# A nanobody against a DUF2849 domain-containing protein

The surface that the nanobody came to cover on its target, a DUF2849 domain-containing protein, comprised one face of a helix, the loop leading into it, and a neighbouring stretch of strand and turn.

Target sequence: MVEKVLTANRLADGISVWLDASGNWVESLQDAFVARHAEAVAALEATGKRSFDENKVVDVNVIDVEEVDGTLRPLRMRERIRAEGPSIPYAPGYSGLAGPKNVAA

Starting nanobody: QVQLVETGGGLVQPGGSLRLSCTASGFTSGIYFMNWVRQAPGKGLEWLSLINTNGDYTSYADSVKGRFTISRDNAKNTLYLQMNSLQPDDTAVYFCARAPWDVPPDDPELFDHWGQGTQVTVSS

Predicted complex (target, then binder):
Amino acid sequence: MVEKVLTANRLADGISVWLDASGNWVESLQDAFVARHAEAVAALEATGKRSFDENKVVDVNVIDVEEVDGTLRPLRMRERIRAEGPSIPYAPGYSGLAGPKNVAA
Amino acid sequence: QVQLVETGGGLVQPGGSLRLSCTASGFTSGIYFMNWVRQAPGKGLEWLSLINTNGDYTSYADSVKGRFTISRDNAKNTLYLQMNSLQPDDTAVYFCARAPWDVPPDDPELFDHWGQGTQVTVSS
């Protein structure tokens, strides 16, 4: 079975997040809970719906991942970019980073 | 360290209802499944139902769907199985068990923590 993780964007700041094994939304894919069977995937989908309904996250998706040299890597390029996005620290007034607090408008 | 204790078993007439409880200690946070599994005399383990950590997802074996309801109260660290419309072939020892997050329900012998079981007998 293809390995899957739950991802979203956190509503409060727009940052890309992944659900970890403790049920927390974390900022690193490498800390994500990996579902490997149908019931685990269904549970991820249910948790995502609950988090969306509770206004914690938006753009909830279950995505496919693989293990490459001991690290998790999304199969789709769009998700790789979200997971490997820039590490540039915020500067005053800067709002262009993927997943930053640029959620106004 | 997780420890699980089932209560609520007993003798019940056909068509009756019974509610089992499973009190857990040493629960850690995380994504896992709690399960109910039963073993009838001389039979193997039969998986019945699961629920995830938050209660967002439940699943049932076809043999009990519509008659049994799994639920949990996380404030009390307690898992429940409401059993309605009981029949003599529901007679078994009922266990609660925790599955590692990567163990599917079709292989319950791989579940990592088990209670001692509670006897349910359905008889006239």

All structures and binding effects described here were computed, and none was measured. Residues are numbered sequentially along each chain, not by an antibody scheme. Each step edited the working design, the best nanobody so far, and was compared with it.

## Across the binding loops

Step 1 paired edits in CDR1 and CDR3, I31->V + V103->Q, and the predicted effect was negative. One edit shortened a hydrophobic side chain and the other introduced a polar amide. Neither the starting nanobody nor the variant could be placed reliably on the target, so contacts offered no explanation.

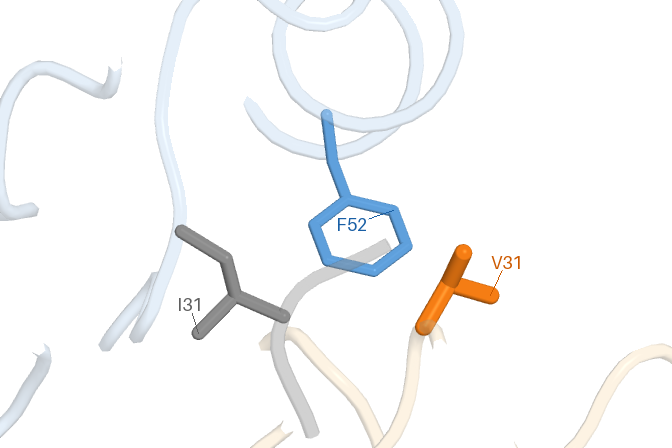
I31->V near target F52, with the old binder laid onto the new pose, the old side chain in gray, the new in orange and the target residue in blue. In every panel, a dashed line is a polar contact in that particular model; the text follows the consensus of the predictions, so the two can differ.

With Y57->V + P104->Y in step 2, predicted affinity fell. CDR2 lost an aromatic ring and CDR3 gained one in place of a rigid proline, but the binding position remained uncertain.

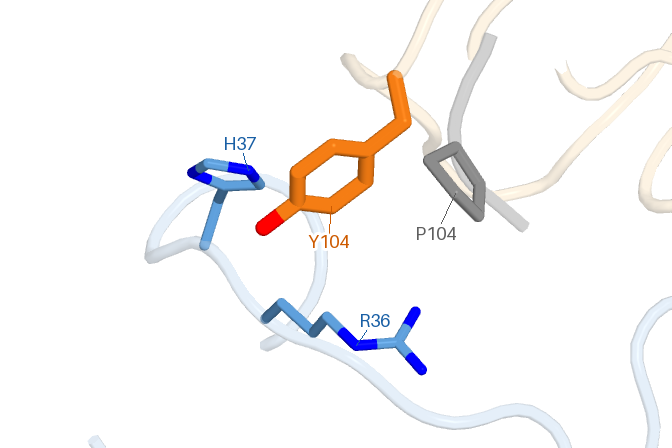
P104->Y with target R36 and H37, the old binder laid onto the new pose.

Step 3, D102->N + V103->L, was predicted to weaken binding. Removing a charge from CDR3 and enlarging the adjacent side chain gave no dependable model of the complex.

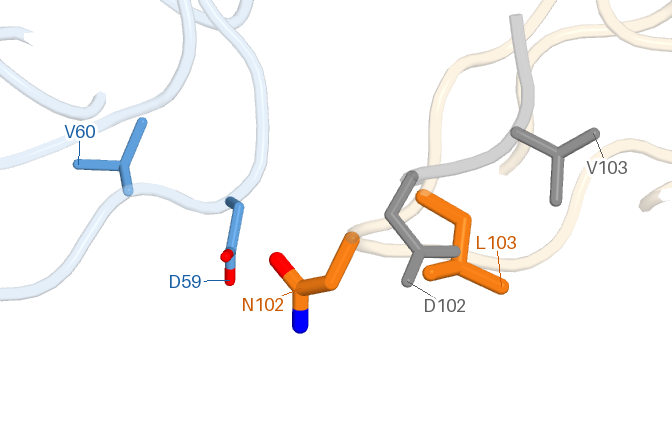
D102->N + V103->L with target D59 and V60, the old binder laid onto the new pose.

The variant of step 4, I31->M + W101->D, was predicted to bind worse. It put a flexible methionine in CDR1 and traded a large CDR3 ring for a small acid, again without yielding an interpretable interface.

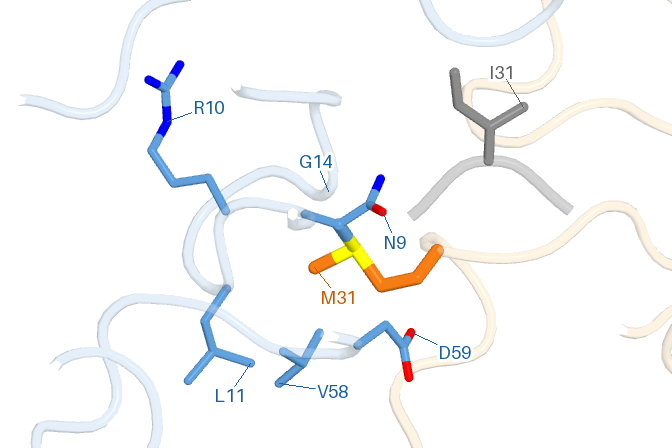
I31->M with target N9, R10, L11, G14, V58 and D59, the old binder laid onto the new pose.

In step 5, L50->V + V103->N lowered predicted affinity. These edits reduced the hydrophobic surface of CDR2 and CDR3, and the placement was still unresolved. The starting nanobody remained the working design.

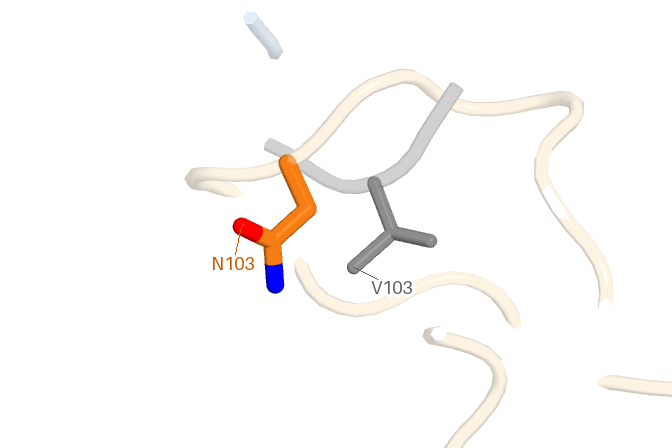
V103->N, with the old binder laid onto the new pose and no target residue near enough to draw.

## CDR1 and CDR2

Step 6 made I31->M + N52->F, and predicted affinity rose sharply. The nanobody now took up a defined position, with its M31 against target S22 and G23 and its F52 on A43 of the target helix. Glycine and alanine leave room for a larger nonpolar group to approach, which may explain why methionine and phenylalanine suited these sites. Methionine had not sufficed alongside the aspartate of step 4, and neither edit here could be credited alone. Both entered the working design.

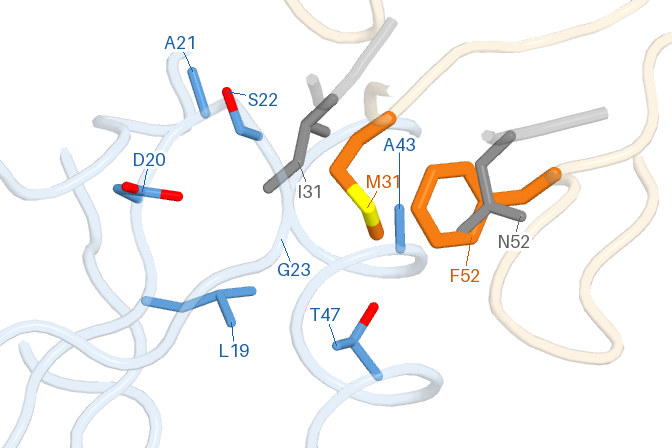
I31->M + N52->F with target L19, D20, A21, S22, G23, A43 and T47.

After M31->N + F52->Y in step 7, predicted affinity was about unchanged. Where methionine had rested on target S22 and G23, asparagine hydrogen-bonded to the backbone of A21 and S22. Tyrosine kept the contact with target A43, reached A46 and hydrogen-bonded to T47, while binder N54 gained a hydrogen bond to target R50. Polar groups must shed water to form such bonds, a cost that may have cancelled their benefit. The edits were not kept.

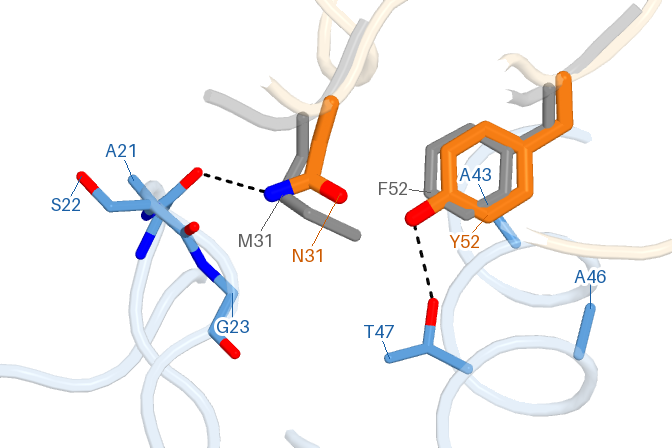
M31->N + F52->Y with target A21, S22, G23, A43, A46 and T47.

Step 8, F33->D + D56->E, had a strongly negative predicted effect. The binder's F33, in CDR1, had lain against target E39 and A43, whereas its D56, in CDR2, had only grazed A46. The variant could no longer be placed with confidence and was discarded. Replacing a ring with an acid beside target E39 plausibly cost packing and added repulsion, although that edit was not tested alone.

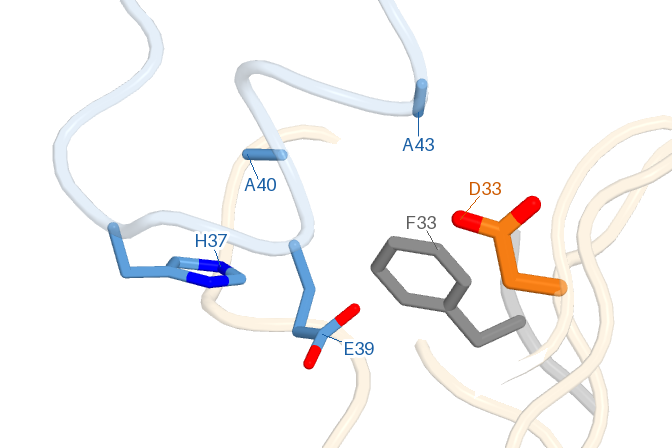
F33->D with target H37, E39, A40 and A43, the variant laid onto the earlier design's pose.

## CDR3 and its neighbouring loops

The CDR3 edits of step 9, D102->Q + D112->E, were predicted to strengthen binding. Glutamine touched target F33 just as aspartate had, and binder position 112 made no lasting target contact before or after. A neutral amide may be easier to bury against an aromatic ring than a charge, but the contacts themselves did not explain the gain. Both edits were carried forward.

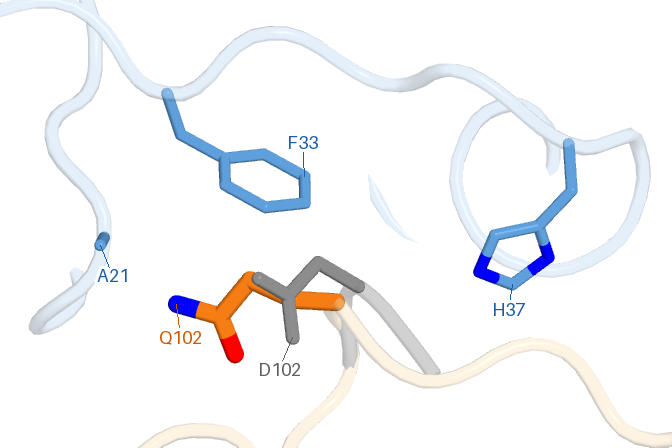
D102->Q with target A21, F33 and H37.

Step 10 introduced M31->N + Y57->H, and predicted affinity fell steeply. Binder M31 had been touching target S22, G23 and T47, and Y57 in CDR2 had covered target E39 and A42. The variant had no reliable placement and was set aside. Because N31 had been tolerated in step 7, the smaller ring at 57 was a reasonable suspect, though Y52 might have compensated for the asparagine on that occasion.

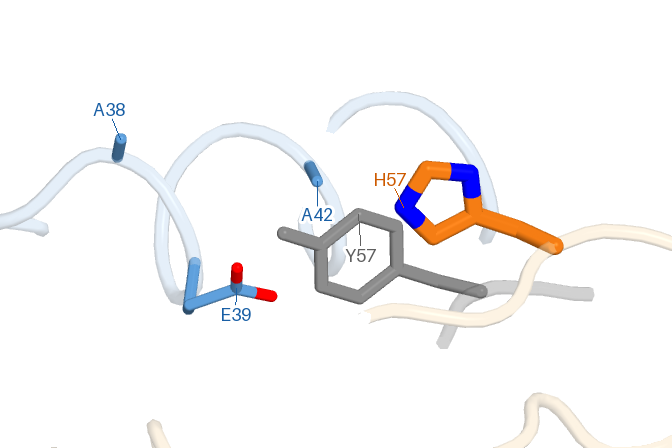
Y57->H with target A38, E39 and A42.

With M31->I + F52->N, the variant of step 11 was predicted to bind far worse. This reversed step 6, removing the methionine from target S22, G23 and T47 and the ring from A43, and the defined binding position disappeared. The edits of step 9 apparently could not hold the interface without this pair, so M31 and F52 stayed.

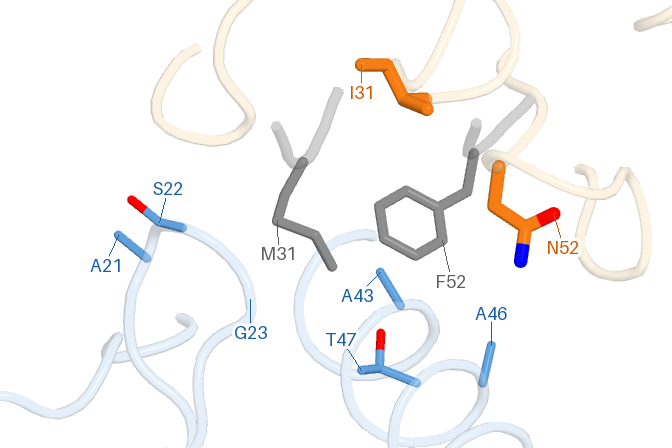
M31->I + F52->N with target A21, S22, G23, A43, A46 and T47, the variant laid onto the earlier design's pose.

## Around binder position 101

For N54->D + W101->G in step 12, the predicted effect was strongly negative. Binder W101 had nestled among target L19, A21, F33, A43 and L44, hydrogen-bonding to the backbone of A21 and, through its own backbone, to H37. In CDR2, the backbone of N54 had bonded to target R50. Glycine would leave the hydrophobic patch bare and loosen the loop, a likely reason why no trustworthy complex emerged, though the aspartate may have contributed. Neither edit was retained.

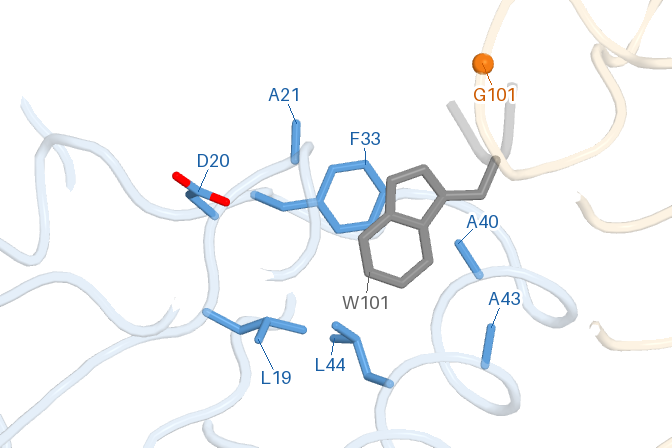
W101->G with target L19, D20, A21, F33, A40, A43 and L44, the variant laid onto the earlier design's pose.

Step 13, N54->D + W101->F, was predicted to weaken binding greatly. Phenylalanine preserved an aromatic ring but lacked tryptophan's hydrogen-bond donor, and this variant too had no secure placement and was dropped. Since steps 12 and 13 shared N54->D, neither loss could be assigned to position 101 alone.

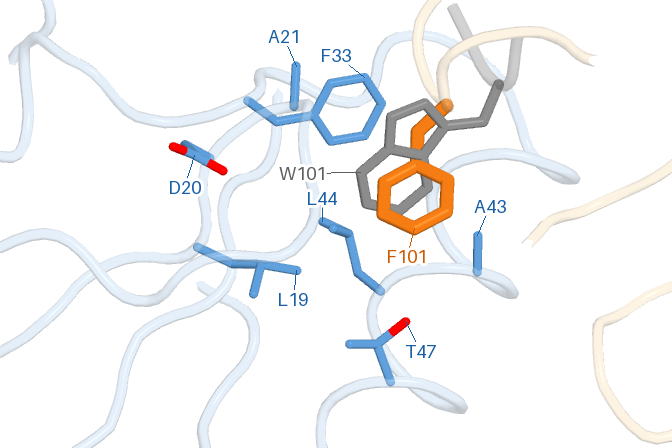
W101->F with target L19, D20, A21, F33, A43, L44 and T47.

In step 14, W101->L + Q102->N raised predicted affinity. Leucine kept the packing against target F33 and A43 and the backbone bond to H37, but gave up L19, A21 and L44. Binder M31 left target S22 and took over L19 and A21, while binder F52 extended to target A46. The shorter amide of N102 still met target F33, now also lay against R36, and hydrogen-bonded to the backbone of V34 and R36.

The smaller side chains may have let CDR3 settle closer to the target loop while methionine covered part of the vacated surface. Context probably mattered, since N102 had been part of an unfavourable pair in step 3. Both edits joined the working design.

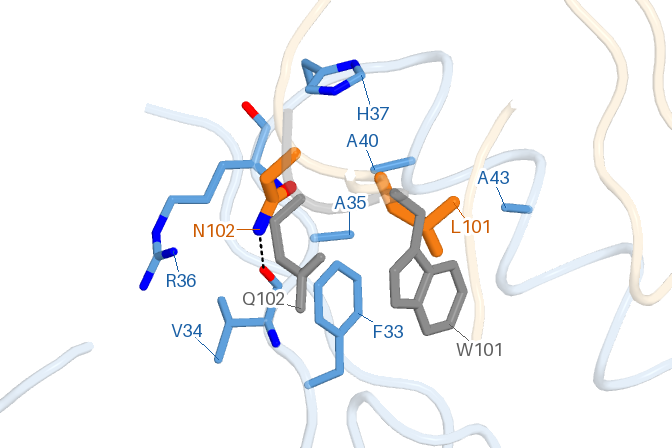
W101->L + Q102->N with target F33, V34, A35, R36, H37, A40 and A43.

Step 15 made M31->I + L101->W, and the result was predicted to bind much worse. Tryptophan recovered its former contacts, while isoleucine met target S22 and G23 but not L19 or A21. Binder Y57 and S59 lost their hydrogen bonds to target E39, and N102 lost its bond to the target's V34 backbone. The bulky ring, the branched isoleucine or both may have shifted the nanobody, so that richer contacts at one position came at the expense of others. The working design stood.

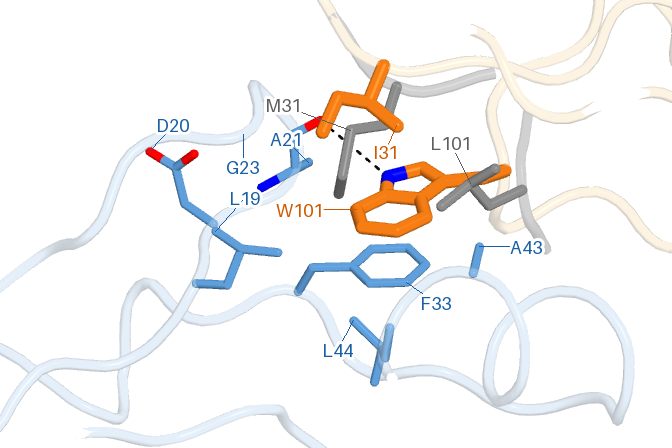
M31->I + L101->W with target L19, D20, A21, G23, F33, A43 and L44.

With L101->F + N102->M in step 16, predicted affinity fell sharply. The variant lacked a dependable binding position and was rejected. Methionine could not reproduce asparagine's hydrogen bonds to target V34 and R36, and a rigid ring may have fitted target F33 and A43 less well than leucine.

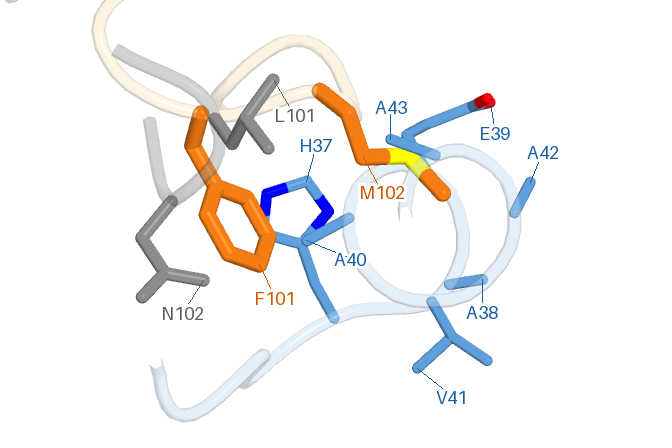
L101->F + N102->M with target residues H37 through A43, the variant laid onto the earlier design's pose.

## The whole interface

The best design was that of step 14, carrying I31->M + N52->F + W101->L + D102->N + D112->E. It was predicted to bind far better than the starting nanobody, through a confidently modelled interface.

Final nanobody: QVQLVETGGGLVQPGGSLRLSCTASGFTSGMYFMNWVRQAPGKGLEWLSLIFTNGDYTSYADSVKGRFTISRDNAKNTLYLQMNSLQPDDTAVYFCARAPLNVPPDDPELFEHWGQGTQVTVSS

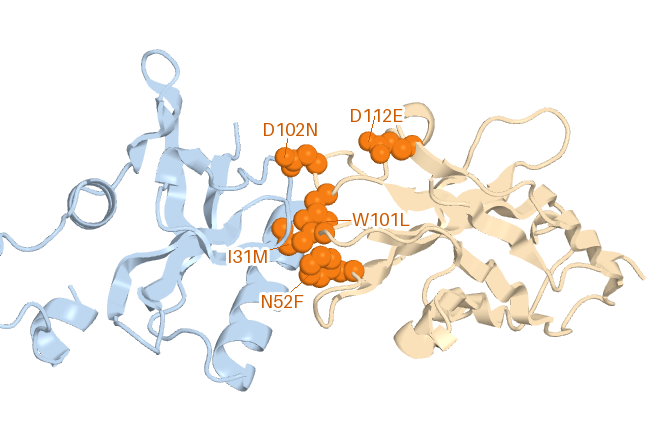
The final complex, with the target pale blue, the binder pale orange and the side chains that differ from the start as orange spheres.

The predictions favoured nonpolar side chains over the target's small and hydrophobic residues: a flexible methionine at binder position 31 against L19, A21 and G23, an aromatic ring at 52 over A43 and A46, and leucine at 101 against F33 and A43. Alongside that leucine they favoured a short neutral amide at 102, able to bond to the backbone of the target loop. Target E39 was enclosed by binder F33, L50, Y57 and P105, with hydrogen bonds from Y57 and S59. Binder P104 against target H37, and the backbones of N54 and L101 bonded to target R50 and H37, completed the interface.

The predictions argued against an acid at binder position 33, histidine at 57, aspartate at 54, glycine or phenylalanine at 101, methionine at 102, and a return to isoleucine at 31 together with either N52 or W101. Each warning rests on paired edits, so the best-supported choice was to keep M31 with F52 and L101 with N102, and to preserve the hydrogen bonds around target E39.